# Minibinder edits against a Lactobacillaceae tetraphosphatase

An arginine stood out among the glutamates at this site on the asymmetrical bis(5'-nucleosyl)-tetraphosphatase from Lactobacillaceae, placing a positive charge within an acidic patch. All structures and binding outcomes here were computed, not measured.

Target sequence: MINEIDGGTIAFQFKDNQPLYLLLKSATSNFWGYPKGHVEGNETLQQAAQRELREETGIRADIDDGFHFKVEYDMKNGHHKEVTFFVTEVPVGTPVTKQDEEISEYRWCTYDEALKLVTYDNLLPPLKKANKYIEEHYVK

Starting 92-residue minibinder: SIALIVYLIIRPILLQRIKAIDQGKIPIEVKKEGEGAEKQKEIKKLVMKKLIFKFLREQEEKERTGKFTLENVLIKFKKLPRKLQQIIHGDP

Co-folded model of the target and the binder:
């Protein structure tokens, strides 16, 4: 079994005292999800997550080391994928420059919108845990 | 340089893959039937070709600007087939 190891980010902005989450739509599958990609070279998972966020969206932001959530699944090509999601705060007004080859749309979503928009059910637990973590550590 | 030699081996392989995509020789999985399936297949072909051309363009720019290394060529080349297979099979 070949394992693919990805890092990803649940990126959020605070606006009007609530978090807005960044979701991306795949150009080829029309699926919505979080920024993510394969670990390259000798990167840590945090470094891969930060790099993939920059590459897919142009956003440069620091990873919050206090949160992670791993999602695992088997792919049709016979590989097993593990994605570790971190959270990162993105200042309001930060421009998004999406990677146009693979990403057709992006959207800043409220928690409730994100719960409805993500395509795969296995993306719901990391969002719920991230939302609780953000409430506990970022909101007074 | 070794990086250039490796790239010159990789480049024809990738150009032949573009040709194979254009000729319909790559079995692309689709979840729709009829016209929707054909549109999905065409979008996948276009994205796969764009990714191959992006890789080639980026490596040639790195060579032109002195940022060309064997490590980066190999890392990015290994990443490319993985992305293409994900598109072919529709893996998230």
């Amino acid at each position: 079994m070949i394992n693919e190891i990805d890092g990803g980010t649940i990126a959020f902005q605070f606006k009007d005292n609530q978090p807005l989450y960044l979701l991306l739509k795949s150009a080829t599958s029309n699926f919505w999800g979080y920024p993510k990609g394969h670990v390259e070279g000798n990167e840590t998972l945090q470094q891969a997550a930060q790099r993939e966020l920059r590459e897919e969206t142009g956003i440069r932001a620091d990873i919050d080391d206090g949160f992670h959530f791993k999602v695992e699944y088997d792919m049709k090509n016979g590989h097993h994928k593990e994605v570790t999601f971190f959270v990162t705060e993105v200042p309001v007004g930060t421009p998004v420059t999406k990677q146009d080859e693979e990403i057709s749309e992006y959207r800043w979503c409220t928690y409730d919108e994100a719960l409805k928009l993500v395509t795969y059910d296995n993306l719901l637990p990391p969002l719920k845990k991230a939302n609780k973590y953000i409430e506990e550590h970022y909101v007074k | 340089s070794i990086a250039l030699i490796v790239y010159l081996i990789i480049r024809p392989i990738l150009l032949q893959r573009i040709k194979a995509i254009d000729q319909g020789k790559i079995p692309i999985e689709v979840k729709k039937e009829g016209e929707g399936a054909e549109k999905q297949k065409e979008i996948k072909k276009l994205v796969m070709k764009k990714l191959i051309f992006k890789f080639l363009r980026e490596q040639e720019e790195k060579e032109r600007t002195g940022k060309f290394t064997l490590e980066n060529v190999l890392i990015k080349f290994k990443k490319l087939p993985r992305k293409l297979q994900q598109i072919i099979h529709g893996d998230p």

That arginine, target Arg51, lay close to binder Lys76 and Lys79, which reached from helix 3 to the patch formed by Glu40, Glu52 and Glu55. Binder helix 2 rested against target Thr28, Glu101 and Glu102, while the binder's tail met target Tyr73, Met75, Lys76, Lys81 and Tyr120. A script chose the edits, applying each trial to the parent, meaning the best design so far.

## Trial 1: p.Gln86His

Binder Gln86, in helix 3, only grazed target Glu4 and Lys81. With histidine there, the design was a better predicted binder and became the parent. His86 formed a hydrogen bond to Glu4, so the gain probably came from turning a loose approach into a defined polar contact.

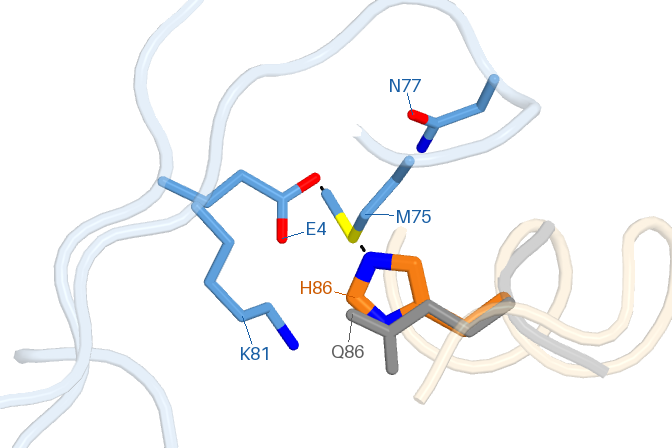
Binder p.Gln86His near target Glu4, Met75 and Lys81, with the old side chain gray, the new one orange and target residues blue. Only one of the repeated predictions is pictured each time, with dashes for its possible hydrogen bonds; the discussion ignores those that don't recur across predictions.

## Trial 2: p.Leu51Met + p.Arg57Ala + p.Lys76Glu + p.Lys83His

In binder helix 2, Leu51 touched target Glu102 and Arg57 paired with Glu101. In helix 3, Lys76 formed salt bridges with target Glu40 and Glu55, and Lys83 with Glu102. The variant was a far poorer predicted binder and could not be placed reliably. Removing positive charges from an acidic interface was a plausible cause, though no edit was isolated.

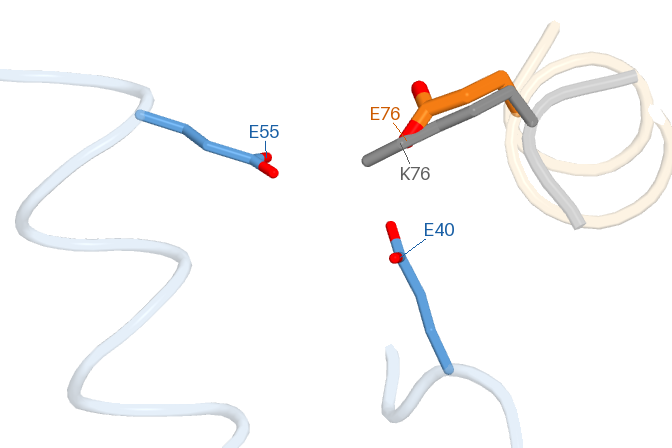
Binder p.Lys76Glu overlaid on the parent's pose, with target Glu40 and Glu55.

## Trial 3: p.Lys54Tyr

Lys54, in binder helix 2, lay against target Glu101. The tyrosine variant was expected to be a much weaker binder. Its position on the target was uncertain, perhaps because a neutral ring could not replace lysine's attraction to the acidic loop.

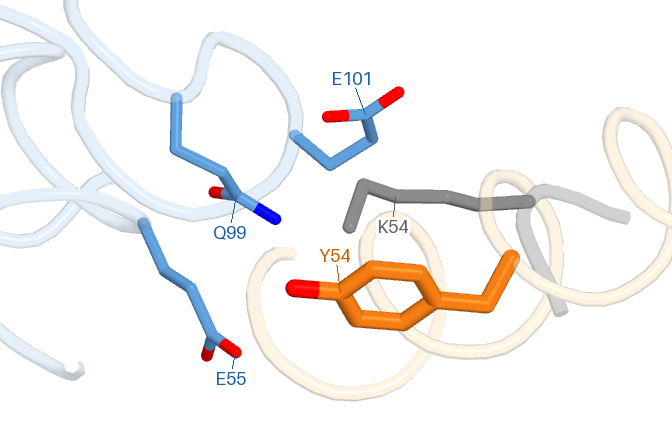
Binder p.Lys54Tyr overlaid on the parent's pose, with target Glu55, Gln99 and Glu101.

## Trial 4: p.Ile87Ser

Binder Ile87, in helix 3, rested on target Thr28. Serine made the design a far poorer predicted binder. No dependable complex emerged, and the small polar side chain presumably could not cover threonine's methyl group as isoleucine could.

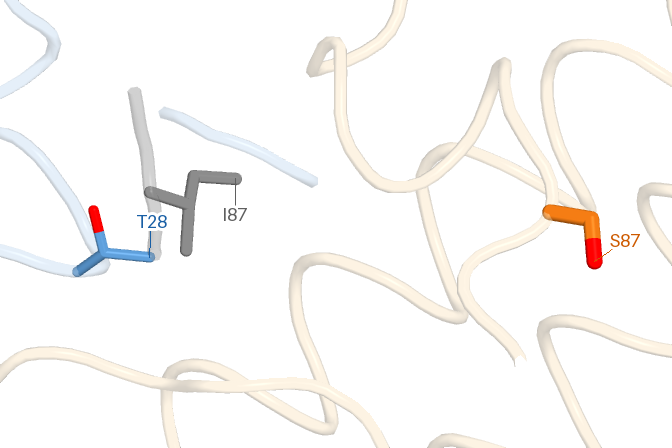
Binder p.Ile87Ser overlaid on the parent's pose, with target Thr28.

## Trial 5: p.Arg82Tyr

Arg82, in binder helix 3, contacted target Glu4 and His38. The edit gave a better predicted binder and was carried forward. Tyr82 kept both contacts and added target His79, suggesting that an aromatic ring suited the histidines. Elsewhere, binder Gln85 gained a hydrogen bond to target Asn77, and binder Lys79 settled against Glu40.

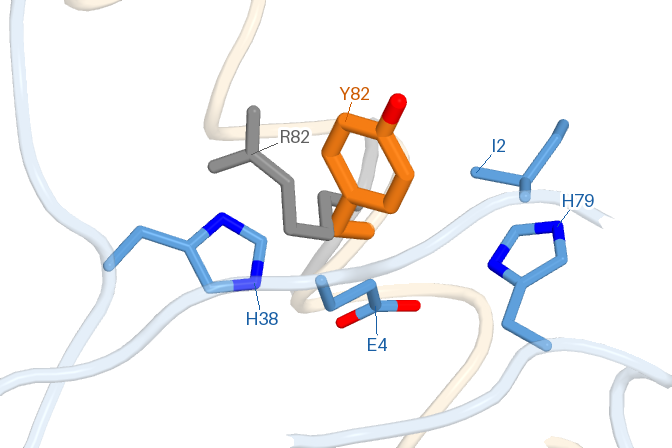
Binder p.Arg82Tyr with target Ile2, Glu4, His38 and His79.

## Trial 6: p.Lys31Asn

Binder loop residue Lys31 sat near the like charge of target Lys76. Predicted binding was essentially unchanged, and the parent stayed. Asn31 found no lasting partner, so relieving that repulsion apparently mattered little by itself.

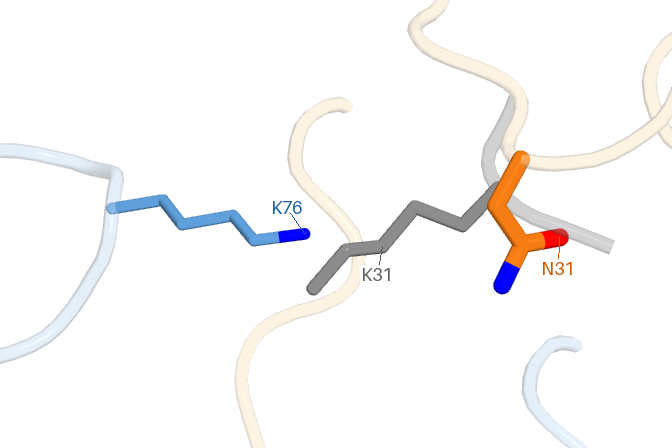
Binder p.Lys31Asn with target Lys76.

## Trial 7: p.Ile75Glu + p.Lys79Arg + p.Ile87His + p.Asp91Ala

In binder helix 3, Ile75 touched target Glu40 and Gly41, Lys79 bridged Glu40, Glu52 and Glu55, and Ile87 met Thr28. In the tail, Asp91 hydrogen-bonded to the target backbone at Lys76 and Asn77. The combination was expected to be a far weaker binder and had no trustworthy placement. An acid facing Glu40 or the loss of the tail's bonds could have contributed, but the effects were inseparable.

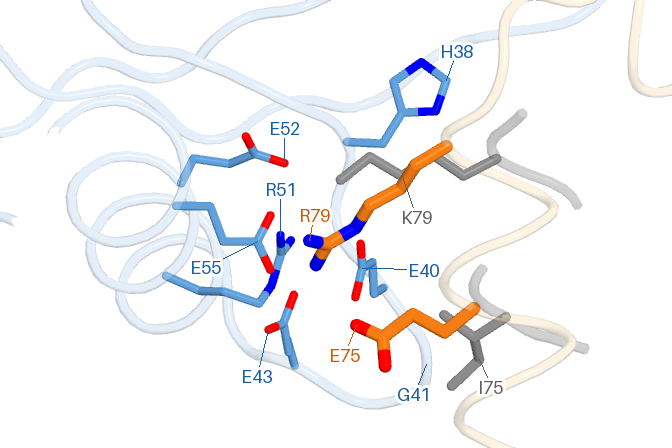
Binder p.Ile75Glu + p.Lys79Arg overlaid on the parent's pose, with target Glu40, Gly41, Arg51, Glu52 and Glu55.

## Trial 8: p.Ile43Val + p.Tyr82Glu + p.Lys83Glu + p.His89Tyr

Binder Ile43, in helix 2, brushed target Ala27 and Thr28. In helix 3, Tyr82 met target Glu4, His38 and His79, Lys83 paired with Glu102, and His89 touched Lys76 and Asn77. A much poorer predicted binder resulted, with no reliable pose. The new glutamates may have repelled Glu4 and Glu102, although neither was tested alone.

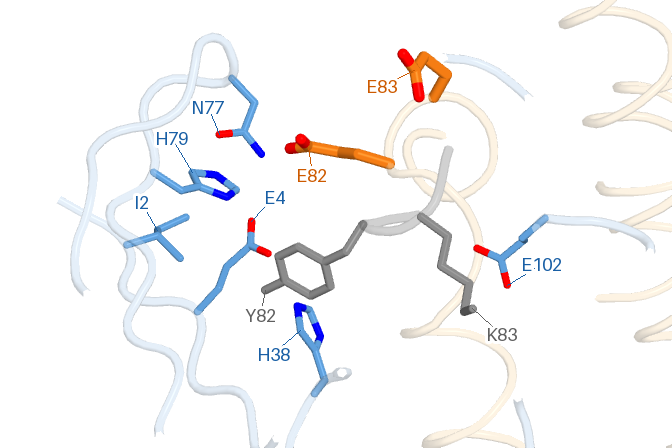
Binder p.Tyr82Glu + p.Lys83Glu overlaid on the parent's pose, with target Glu4, His38, His79 and Glu102.

## Trial 9: p.Lys31Asn + p.Lys32Ile + p.Leu56Phe + p.Pro81Ile

Binder Lys31 still lay near target Lys76, while its loop neighbor Lys32, Leu56 in helix 2 and Pro81 in helix 3 had no persistent target contacts. This set was expected to be a stronger binder and became the parent.

Binder Asn31 and Gln40 now hydrogen-bonded to the target backbone at Ser29 and Thr28, respectively, and Ile32 grazed target Asn30. Binder Glu29 paired with target Lys76, while binder Lys76 drew away from target Arg51 and Glu55. Phe56 and Ile81 made no regular contact, though replacing proline may have steadied helix 3. Since p.Lys31Asn alone had been neutral, the gain apparently needed at least one other edit.

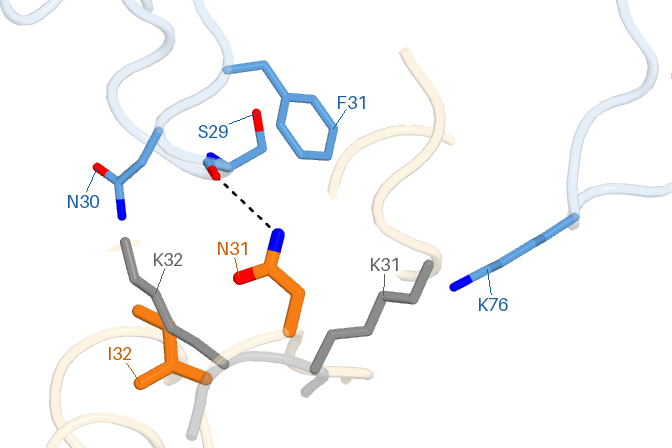
Binder p.Lys31Asn + p.Lys32Ile with target Ser29, Asn30, Phe31 and Lys76.

## Trial 10: p.Ile87Leu

Binder Ile87, still against target Thr28, was exchanged for its isomer. The result was a poorer predicted binder. Leu87 also touched Thr28, so the contacts did not explain the drop. Taken with the serine result, it suggested that both nonpolar bulk and branching mattered.

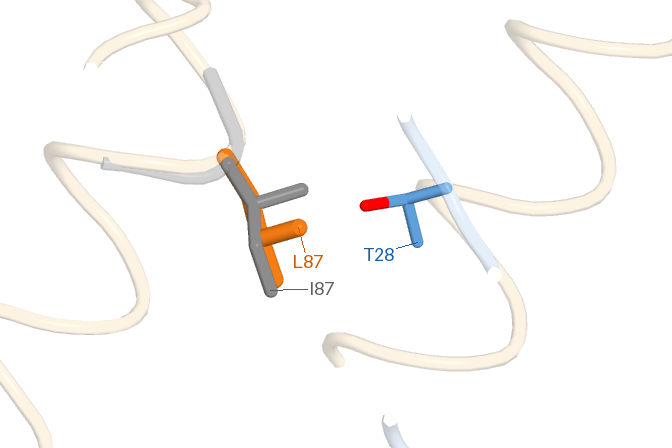
Binder p.Ile87Leu with target Thr28.

## Trial 11: p.Ala3Val + p.Leu8Ile + p.His89Tyr + p.Asp91Glu

Ala3 and Leu8, in binder helix 1, had no stable target partners. Binder His89 lay against target Lys76 and Asn77, whose backbone Asp91 bonded. Together the edits made a far poorer predicted binder.

Val3 and Ile8 stayed off the interface and Tyr89 kept histidine's contacts, but Glu91 shifted to target Phe31 and Lys81. Binder Pro92 lost its backbone hydrogen bonds, and Asn31 its bond to target Ser29. The longer acid may have displaced the tail, though it was not isolated.

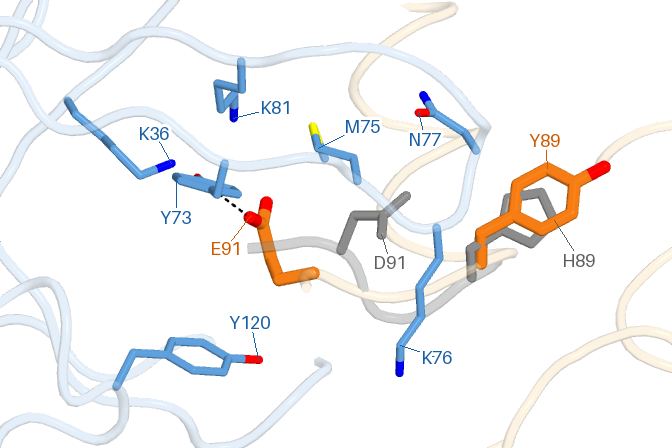
Binder p.His89Tyr + p.Asp91Glu with target Tyr73, Met75, Lys76, Asn77 and Lys81.

## Trial 12: p.Lys44Tyr

Lys44, in binder helix 2, leaned on target Thr28. With tyrosine, the design was expected to be a much weaker binder. Tyr44 kept the contact and bonded to Thr28's backbone, and binder Arg57 paired with target Glu101. However, binder Asn31 and Pro92 lost hydrogen bonds to target Ser29 and Lys81, suggesting that accommodating the ring disturbed the wider fit.

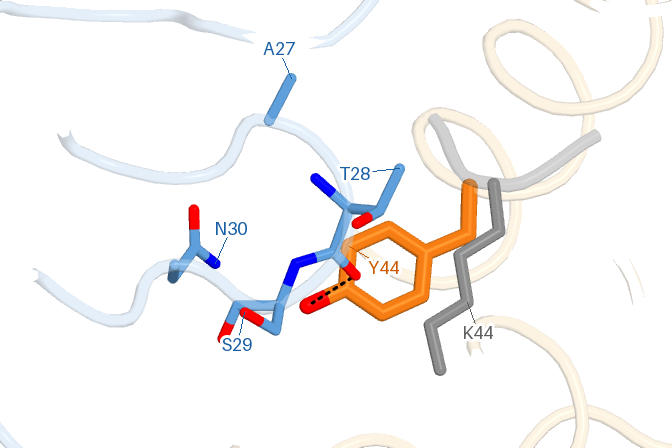
Binder p.Lys44Tyr with target Ala27, Thr28, Ser29 and Asn30.

## Trial 13: p.Asn31Glu

Binder loop residue Asn31 hydrogen-bonded to the backbone of target Ser29. Glutamate gave a comparable predicted binder and was not adopted. Glu31 only skimmed target Thr28 and Ser29, implying that the hydrogen bond was dispensable.

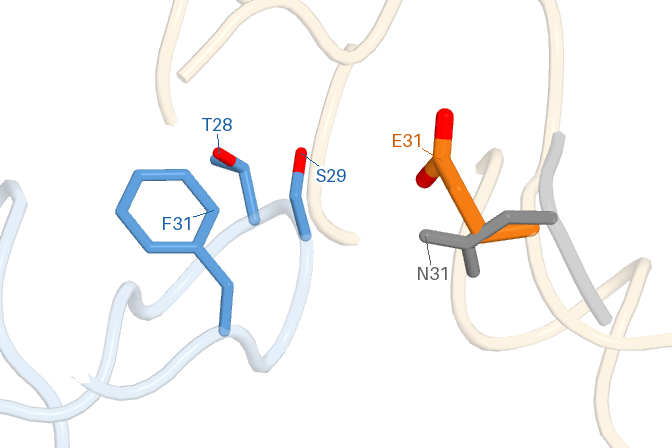
Binder p.Asn31Glu with target Thr28, Ser29 and Phe31.

## Trial 14: p.Lys54Met

In this parent, Lys54 of helix 2 made only glancing contact with target Gln99 and Glu101. The methionine variant was a far poorer predicted binder, without a credible pose. Such light contacts did not explain this, but methionine and tyrosine both removed a positive charge, pointing to longer-range attraction.

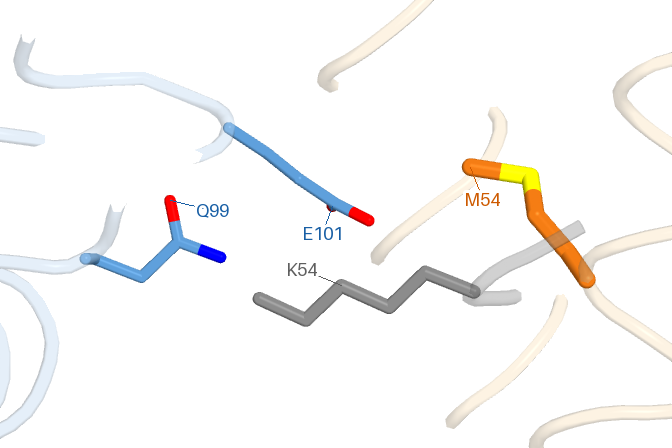
Binder p.Lys54Met with target Gln99 and Glu101.

## Trial 15: p.Leu51Arg

Binder Leu51, in helix 2, pressed against target Glu102. Arginine was expected to make a far weaker binder. It formed a salt bridge with Glu102, and binder Gln40 and His89 gained hydrogen bonds, but binder Glu29, Asn31 and Ile75 lost contacts. Leucine's nonpolar fit was probably worth more than the added charge pair.

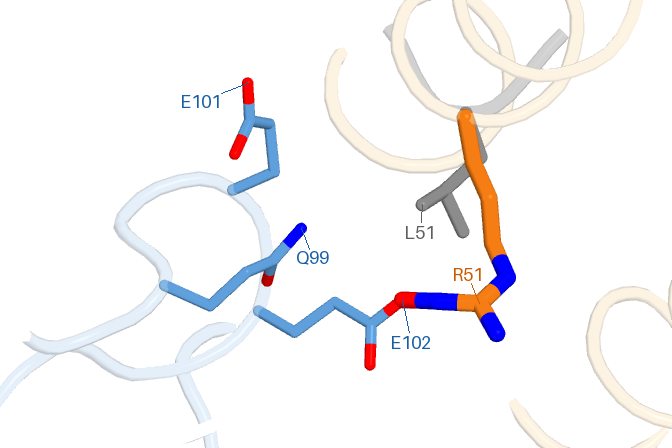
Binder p.Leu51Arg with target Gln99, Glu101 and Glu102.

## Trial 16: p.Glu29Leu + p.Ile43Val + p.Lys76Arg + p.Asp91Lys

Binder loop residue Glu29 paired with target Lys76, and binder Ile43 touched Thr28. The binder's own Lys76 bridged to target Glu40, while Asp91 held the target's Met75 to Asn77 stretch. The variant was a much poorer predicted binder.

Leu29 lost contact, Val43 loosened, and Arg76 added target Glu55 but approached Arg51. Lys91 moved to target Phe31, and binder Gln85 and His89 also lost contacts. As in trial 11, disruption of the tail was a plausible but unisolated cause.

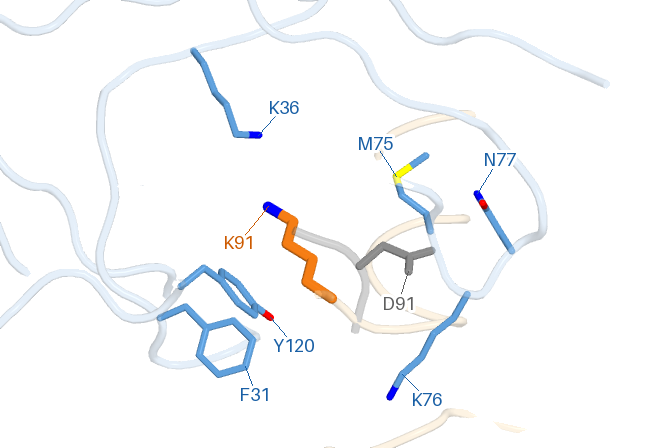
Binder p.Asp91Lys with target Phe31, Met75, Lys76 and Asn77.

## Trial 17: p.Lys50Val

Lys50, in binder helix 2, lay along target Glu101. The valine design was expected to be a much weaker binder. Val50 scarcely reached Glu101, which paired with binder Lys54, and binder Glu29 lost its salt bridge. Lysine's length, charge or both likely mattered here.

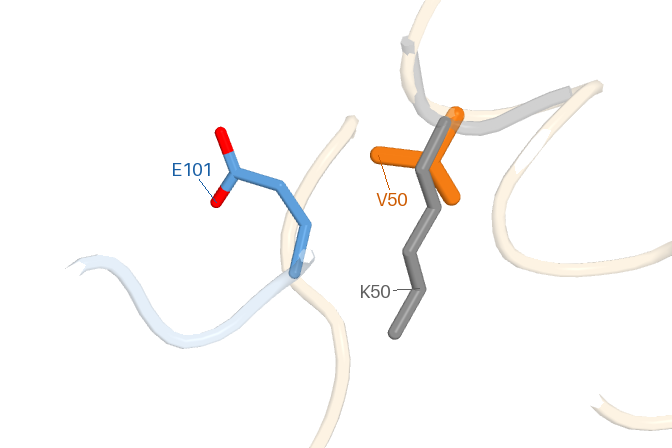
Binder p.Lys50Val with target Glu101.

## Trial 18: p.Tyr82Arg

Binder Tyr82, in helix 3, contacted target Glu4, His38 and His79. Restoring arginine produced a poorer predicted binder. The His79 contact disappeared, as did those of binder Gln85 with target Asn77 and binder His89 with target Lys76. This mirrored trial 5 and supported the inferred preference for a ring.

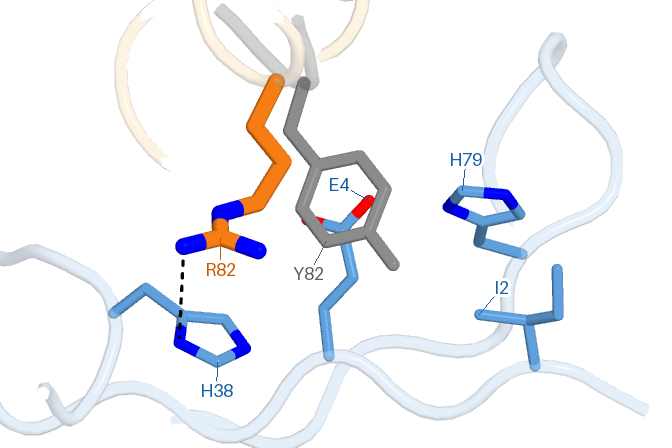
Binder p.Tyr82Arg with target Ile2, Glu4, His38 and His79.

## The resulting design

The best design came from trial 9 and carried p.Lys31Asn + p.Lys32Ile + p.Leu56Phe + p.Pro81Ile + p.Arg82Tyr + p.Gln86His. It was a far better predicted binder than the start, with a confidently modelled interface.

Final sequence: SIALIVYLIIRPILLQRIKAIDQGKIPIEVNIEGEGAEKQKEIKKLVMKKLIFKFFREQEEKERTGKFTLENVLIKFKKLIYKLQHIIHGDP

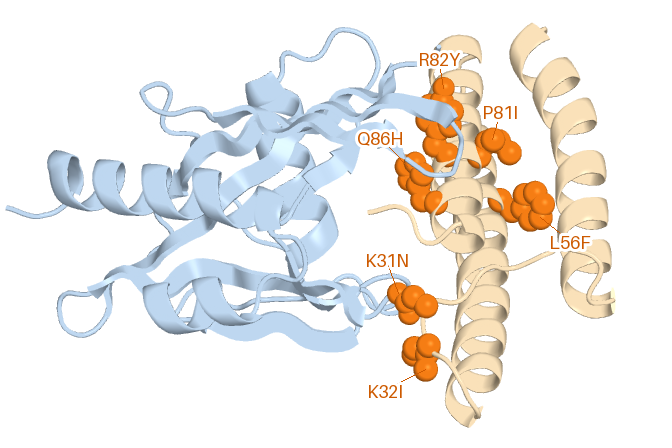
The final complex, with the target pale blue, the binder pale orange and side chains differing from the start as orange spheres.

## What the predictions favored

The predictions favored binder Tyr82 against target His38 and His79, and His86 as a hydrogen-bond partner for target Glu4. Single edits also supported keeping binder Ile87 and Lys44 at target Thr28, Leu51 at Glu102, and Lys50 and Lys54 near Glu101.

Binder lysines 76, 79 and 83 complemented the target's glutamates, and the short Asp91 and its neighbor Pro92 appeared to anchor the tail, although this evidence came only from contacts and combined edits. Binder position 31 tolerated lysine, asparagine or glutamate.

The predictions argued against neutralizing the helix 2 lysines, reshaping Ile87 and, less directly, pointing acids at target glutamates or replacing Asp91. New polar contacts at binder positions 44 and 51 came with losses elsewhere and much weaker predicted binding, so preserving the whole interface appeared to count for more than adding a local bond.